Target, a nuclear receptor domain-containing protein from a mollusc: MATDIVTAERPVNCKKSDAVCLVCGDRASGKHYGVLSCDGCRGFFKRSIRRNLDYVCKESGACVVDIARRNQCQACRFRKCLDMKMNKDGE

Starting binder, a nanobody of 114 residues: QVQLVESGGGLVQAEGSLRLSCLVSGDISSFLSLGWYRQAPGKQREFVARILPHDYINYADSVRGRFTISKDNSKKTLYLQMGSLQPEDTAVYYCRLVDSGEYWGQGTQVTVSS

A model of the two together, with the target as the first chain:
Amino acid sequence: MATDIVTAERPVNCKKSDAVCLVCGDRASGKHYGVLSCDGCRGFFKRSIRRNLDYVCKESGACVVDIARRNQCQACRFRKCLDMKMNKDGE
Amino acid sequence: QVQLVESGGGLVQAEGSLRLSCLVSGDISSFLSLGWYRQAPGKQREFVARILPHDYINYADSVRGRFTISKDNSKKTLYLQMGSLQPEDTAVYYCRLVDSGEYWGQGTQVTVSS
């Protein structure tokens, strides 16, 4: 009986189940830094800005950023975050 | 090949100002990062300020409010306006451009006397 009550059934969370991260296409957990994004891209952007990290692409600067490949090139992931207009003032 | 040439360094008294310039041999309207770093004697190179795509600007906490980064695309030049300079700002300042690769200038010495 009590196990049938799923926390995910809370109206707010269930209403957000179709949100897509604009950076990588994973499930978005909400709007972070002004952009619908997953927890992974949120954390990645946060670290990149707070630590003032720069990345250099080892390829041609046009790596695909999707769920499977988002960790393969930090430079291209960061560029896509910026291209989607993530910024620290977007809250 | 992109080349970066810094200028504008020198000796200045504490509380003074300097403006650094970085002339870039290539286009600066398309980049991942265009910024300034510095290295004091015996210390590791540290971030100062950068311009990211869409004019997103970051500053190191130690220079926020005192330094202003800017660029002029038509002159292919990156600037660093440094105000309220302190002896701790003494370092070699380097210009850096990141796009599909990474490029550094030769550096320009800034010395702040107390």

The site combines helical target residues, including F45, I49, F78, R79 and L82, with loops around N52 to G61 and K85 to K88. The binder's CDR2 faces the largely hydrophobic helical surface, CDR1 lies near target R79 and D54, and CDR3 follows the loop from D54 to S60. Residues are numbered sequentially along each chain, without an antibody numbering scheme. Nothing here has been tested at the bench: all structures and effects on binding are model predictions.

## Candidate 1: V98K+E102W

Binder V98 and E102, both in CDR3, rest against target V56. With the two replaced, predicted affinity decreases sharply from that of the starting design, which remains the running best. The model cannot place the candidate reliably, so its contacts are unknown. A charged lysine and a bulky tryptophan may be too much to fit around one small nonpolar side chain, though either could be responsible.

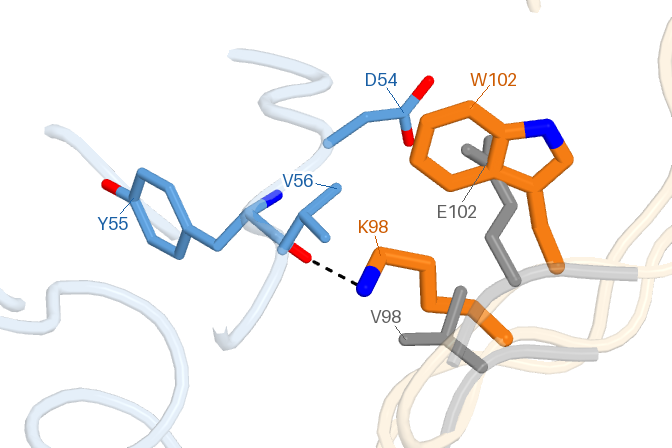
V98K+E102W near target D54, Y55 and V56, with old side chains in gray, new ones in orange and target residues in blue, as in all the close-ups. Dashes in these pictures mark polar contacts in a single prediction; a bond that most other predictions lack is treated as absent in the text.

## Candidate 2: L52D+N58G

In the binder's CDR2, L52 lies against target F78 and L82, while N58 only grazes I49 and N52. This candidate is expected to be a much weaker binder, and no dependable complex emerges. Aspartate would bring a charge onto a hydrophobic patch, where it would give up water without gaining a partner. Glycine may also loosen the binder's backbone.

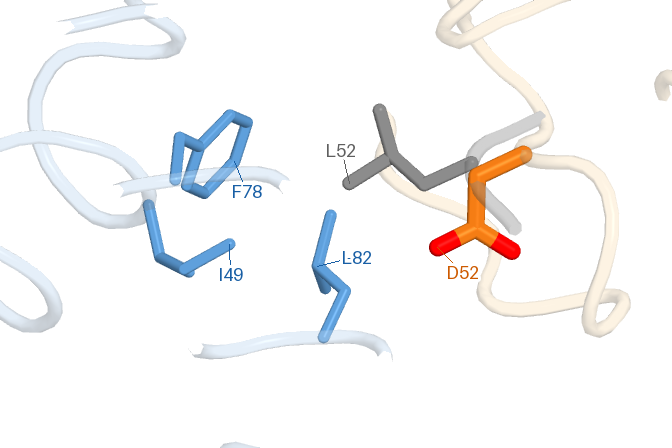
L52D overlaid on the earlier design's pose, with target I49, F78 and L82.

## Candidate 3: S33T+Y56I

Binder S33, in CDR1, hydrogen-bonds to target D54. Binder Y56, in CDR2, contacts F45, I49, L82 and N87 and hydrogen-bonds to the backbone of K88. Predicted affinity falls steeply, leaving the binding geometry uncertain. Isoleucine has neither the reach nor the hydroxyl of tyrosine, which is a plausible cause. Threonine keeps the hydroxyl of serine, but its extra methyl could crowd D54.

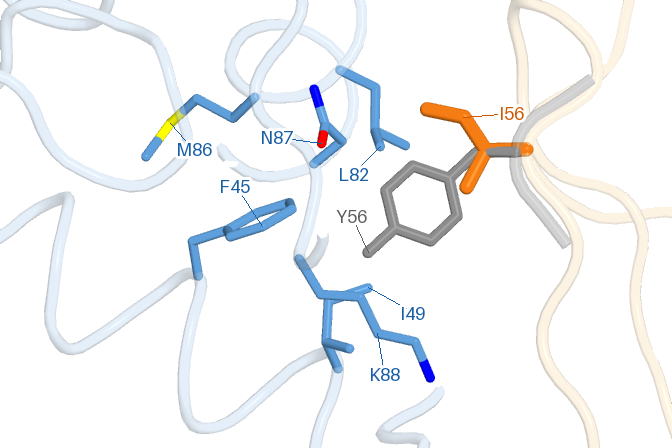
Y56I among target F45, I49, L82, M86, N87 and K88.

## Candidate 4: L32P+R50L

Binder L32, in CDR1, leans on target A75 and R79. Binder R50, in CDR2, forms a salt bridge with D54, hydrogen-bonds to the backbones of S48 and L53, and touches N52 and F78. The result is a large decrease in predicted affinity, with no trustworthy placement. Leucine can make none of the arginine's polar bonds, and proline may additionally distort CDR1.

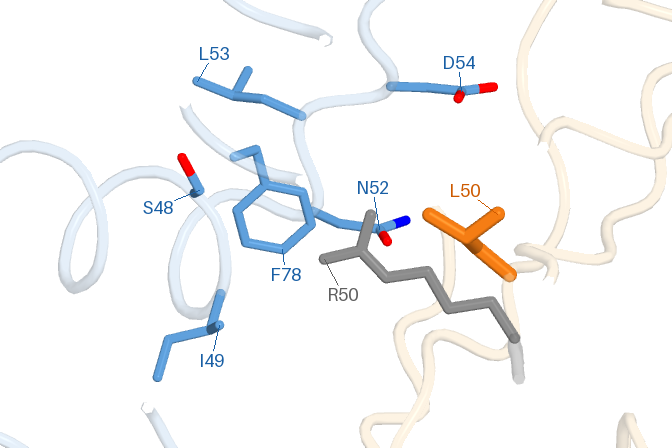
R50L beside target S48, I49, N52, L53, D54 and F78.

## Candidate 5: R50W+L52P

This pair replaces binder R50, which bridges target D54 and the nearby backbone, and binder L52, which covers F78 and L82. A far weaker binder is expected, and the model settles on no clear arrangement. Tryptophan is large but uncharged, so it probably cannot stand in for arginine. Proline would meanwhile shorten the hydrophobic side chain at 52 and constrain CDR2.

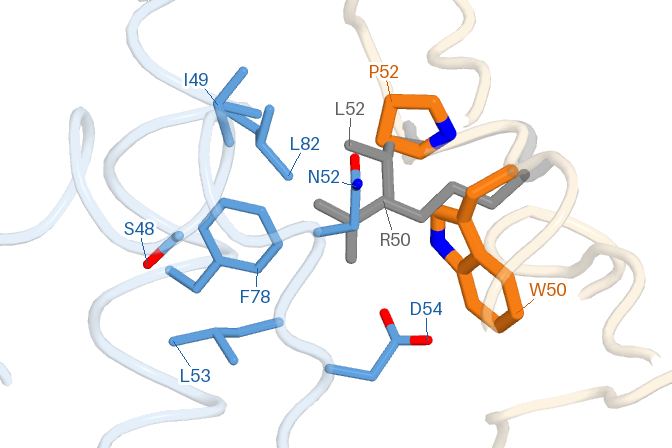
R50W+L52P superimposed on the earlier design's pose, with target S48, I49, N52, L53, D54, F78 and L82.

## Candidate 6: R50Y+Y56F

Binder R50 and Y56 both hydrogen-bond to the target's backbone, the first at S48 and L53, the second at K88. Predicted affinity drops heavily, and the complex is too uncertain to inspect. Phenylalanine keeps the ring at 56 and loses only the hydroxyl, whereas tyrosine at 50 gives up the salt bridge to D54. The latter looks more disruptive, but the pairing leaves the cost of Y56F unknown.

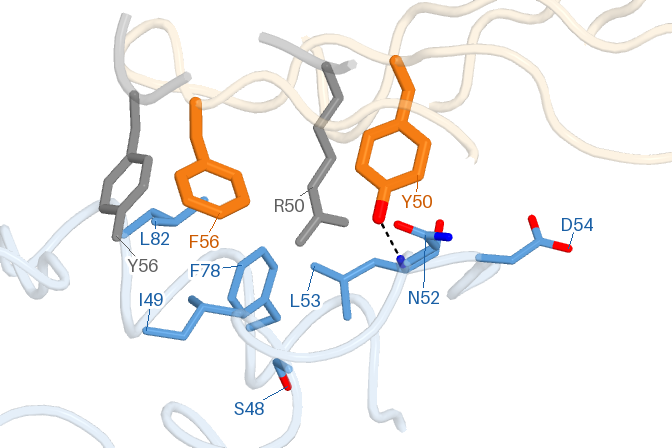
R50Y+Y56F near target S48, I49, N52, L53, D54, F78 and L82.

## Candidate 7: F31Y+R96G

Binder F31, in CDR1, makes only glancing contact with target R79. Binder R96, in CDR3, lies against D54 and forms a salt bridge with it. The candidate is expected to bind much more weakly and has no credible docked structure. Glycine removes a positive partner of D54 and adds flexibility at the base of CDR3, which seems a likelier cause than the hydroxyl added at 31.

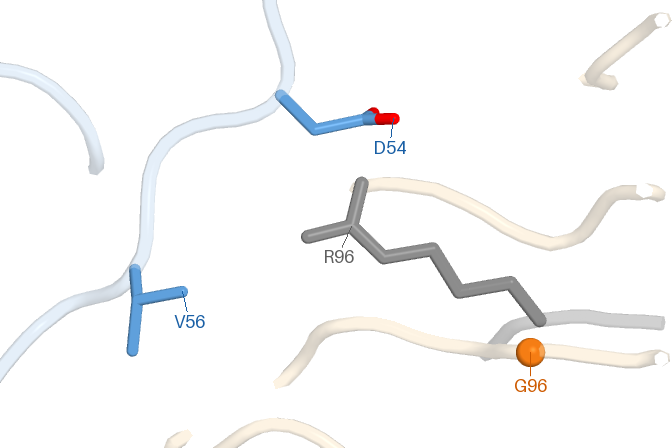
R96G with target D54 and V56.

## Candidate 8: L32F+G101I

Binder L32 meets target A75 and R79, and binder G101, in CDR3, just brushes V56. Enlarging both brings a steep decrease in predicted affinity, without a reliable model of the complex. Phenylalanine may not fit against the helix, or isoleucine may prevent a backbone turn that glycine allows.

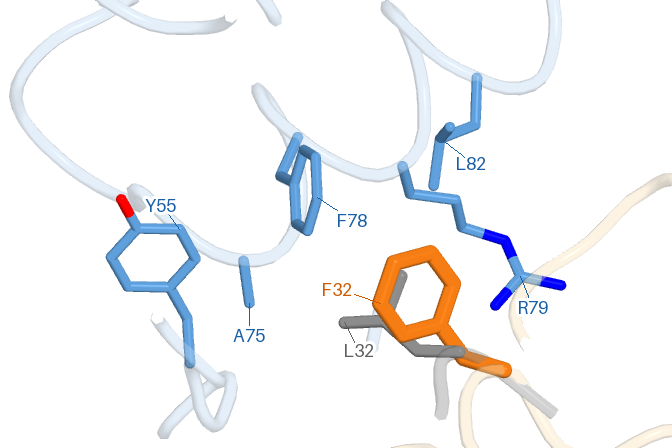
L32F beside target Y55, A75, F78, R79 and L82.

## Candidate 9: L52A+Y56R

Binder L52 and Y56 share target L82 and between them cover F45, I49 and F78. Predicted affinity is far lower, and the binder's position is unresolved, so the starting design is still the running best. Alanine would leave part of the hydrophobic surface uncovered, while arginine would put a charge where an aromatic ring sat, close to the positive target K88.

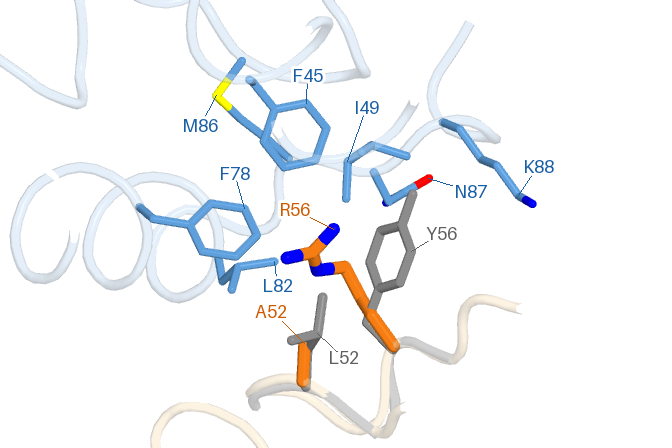
Y56R+L52A laid over the earlier design's pose, with target F45, I49, F78, L82, M86, N87 and K88.

## Candidate 10: N58Q+S100R

Binder N58 sits at the limit of contact with target I49 and N52, and binder S100, in CDR3, touches S60. Predicted affinity increases, and both substitutions pass into the running best.

Q58 now lies against I49 and hydrogen-bonds to its backbone and to N52. R100 keeps the S60 contact, while binder Y56 loses touch with F45. Glutamine's extra methylene probably brings the amide within reach of partners that asparagine misses, although R100 may share the credit.

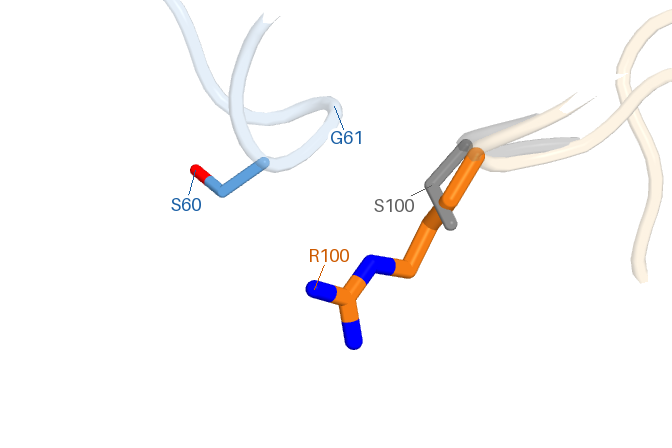
S100R next to target S60 and G61.

## Candidate 11: P53L

Binder P53, in CDR2, rests on target L82. With leucine there, predicted affinity is essentially unchanged, and candidate 10 stays the running best. The leucine contacts the same L82 and finds no new partner, so its added bulk appears to be tolerated without being useful.

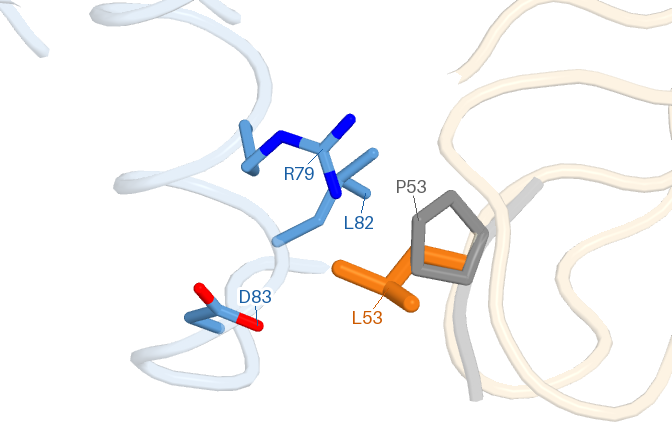
P53L near target R79, L82 and D83.

## Candidate 12: F31I+E102D

In the running best, binder F31 hydrogen-bonds through its backbone to target R79, and binder E102 touches V56. This candidate is expected to be a much stronger binder and becomes the running best, carrying both substitutions forward.

I31 only skims R79, and D102 still meets V56. Elsewhere, binder S30 gains a hydrogen bond to R79 and binder R50 gains contact with F78. Binder D99 loses a salt bridge to R79, and binder R96 no longer presses against D54. These exchanges do not explain so large a gain; the smaller side chains may let the loops settle differently.

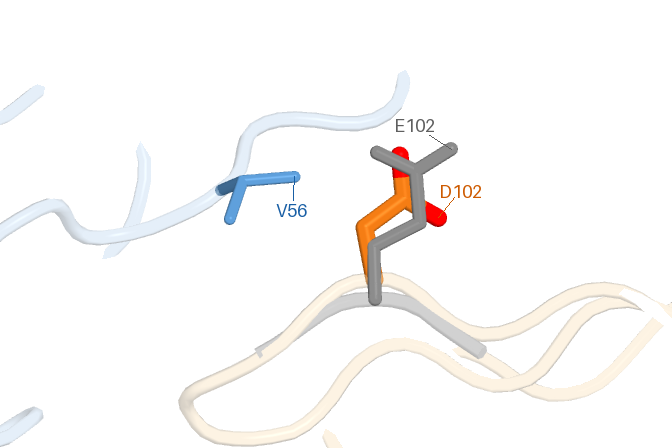
E102D beside target V56.

## Candidate 13: R50S

Binder R50 still pairs with target D54, bonds to the backbones of S48 and L53, and touches N52 and F78. Serine alone causes a large decrease in predicted affinity, with no convincing bound structure, and is discarded. This isolates the importance of position 50. Since leucine, tryptophan and tyrosine also appear in much poorer candidates, the likely requirement is arginine's combination of length, charge and hydrogen-bond donors.

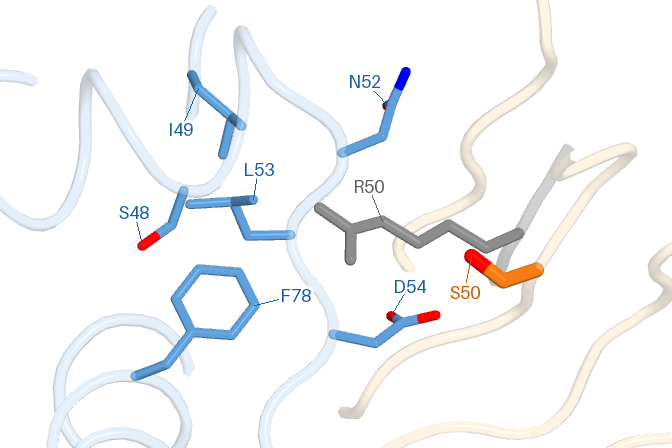
R50S with target S48, I49, N52, L53, D54 and F78.

## Candidate 14: D99N+D102N

In CDR3, binder D99 is marginally in contact with target R79, and binder D102 touches V56. Turning both acids into amides gives a candidate expected to be a weaker binder, so candidate 12 remains the running best.

N99 has no lasting target contact, while N102 keeps V56. Binder S30 loses its bond to R79, and binder R96 regains close contact with D54. Because the shapes hardly change, lost negative charge is a reasonable suspect, perhaps through reduced attraction to R79.

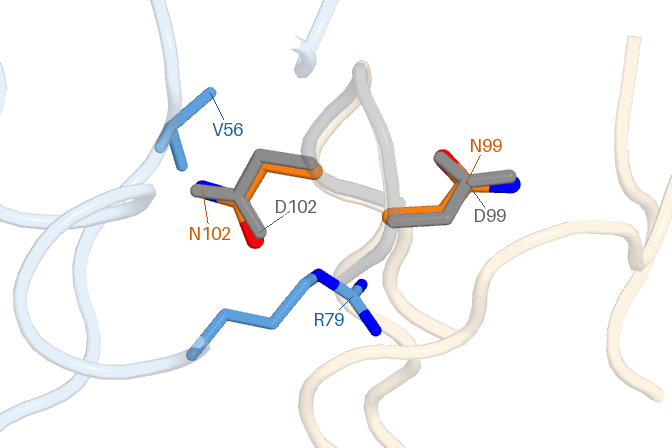
D102N+D99N with target V56 and R79.

## Candidate 15: S33L

Binder S33 offers its hydroxyl to target D54. Predicted affinity decreases greatly with leucine, which yields no well-defined complex and is not kept. Leucine both removes the hydrogen bond and adds nonpolar bulk beside a charged group. A tight polar space would account for this and would also fit the result with S33T, though that substitution was not tried alone.

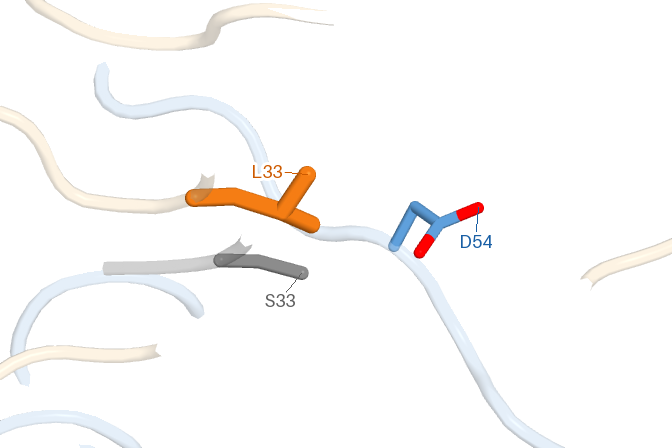
S33L beside target D54.

## Candidate 16: P53I

Binder P53 lies against target L82 in the running best. Isoleucine increases predicted affinity and is kept.

I53 retains L82, and the other changes occur around it. Binder H54 trades contact with K85 for L82, binder Y56 recovers F45, and binder V98 reaches target D54. The contacts from binder S30 to R79 and binder R50 to F78 are lost. Isoleucine branches closer to the backbone than leucine and may seat CDR2 better on the helices. However, P53L was tried before F31I+E102D, so shape may not be the only difference.

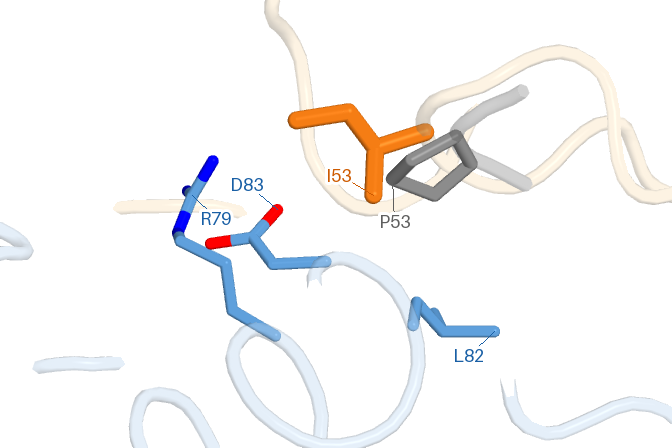
P53I near target R79, L82 and D83.

## The resulting design

Candidate 16 is the best overall, carrying F31I+P53I+N58Q+S100R+E102D: QVQLVESGGGLVQAEGSLRLSCLVSGDISSILSLGWYRQAPGKQREFVARILIHDYIQYADSVRGRFTISKDNSKKTLYLQMGSLQPEDTAVYYCRLVDRGDYWGQGTQVTVSS

It is expected to be a much stronger binder than the starting design, and its interface is modelled with confidence. In the final model, target R79 bonds to the backbone of binder S30 and forms a salt bridge with binder D99, though contacts at R79 come and go between models. D99 also makes a backbone-to-backbone hydrogen bond with target C57, and binder R100 bonds to the backbone of E59 while lying along S60 and G61.

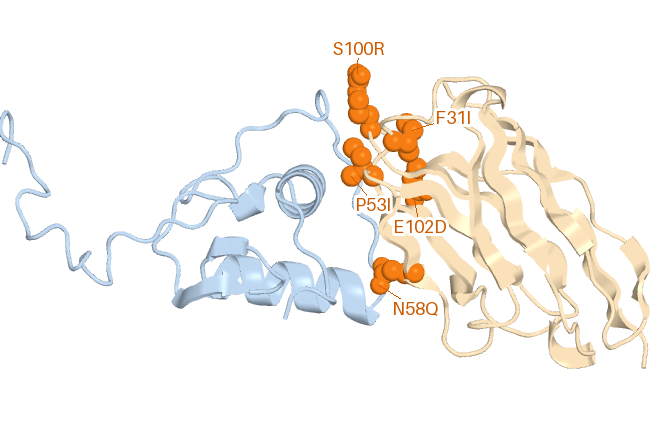
The whole final complex, with the target in pale blue, the binder in pale orange and side chains that differ from the start as orange spheres.

## What this target wants

The predictions favor a polar cluster around target D54: arginine at binder position 50 and a small serine at 33, each supported by a single substitution, together with R96 and the framework's Y37. On the helical surface formed by target F45, I49, F78 and L82, they favor leucine at binder 52, isoleucine at 53 and tyrosine at 56, although the evidence for 52 and 56 comes from paired substitutions.

At the edges, the favored binder residues are a glutamine at 58 that reaches target I49 and N52, isoleucine at 31, leucine at 32, arginine at 100 and aspartates at 99 and 102, none of them tested alone. The predictions argue against removing the partners of target D54, placing charges on the hydrophobic patch, adding bulk beside target V56, and neutralizing both CDR3 aspartates.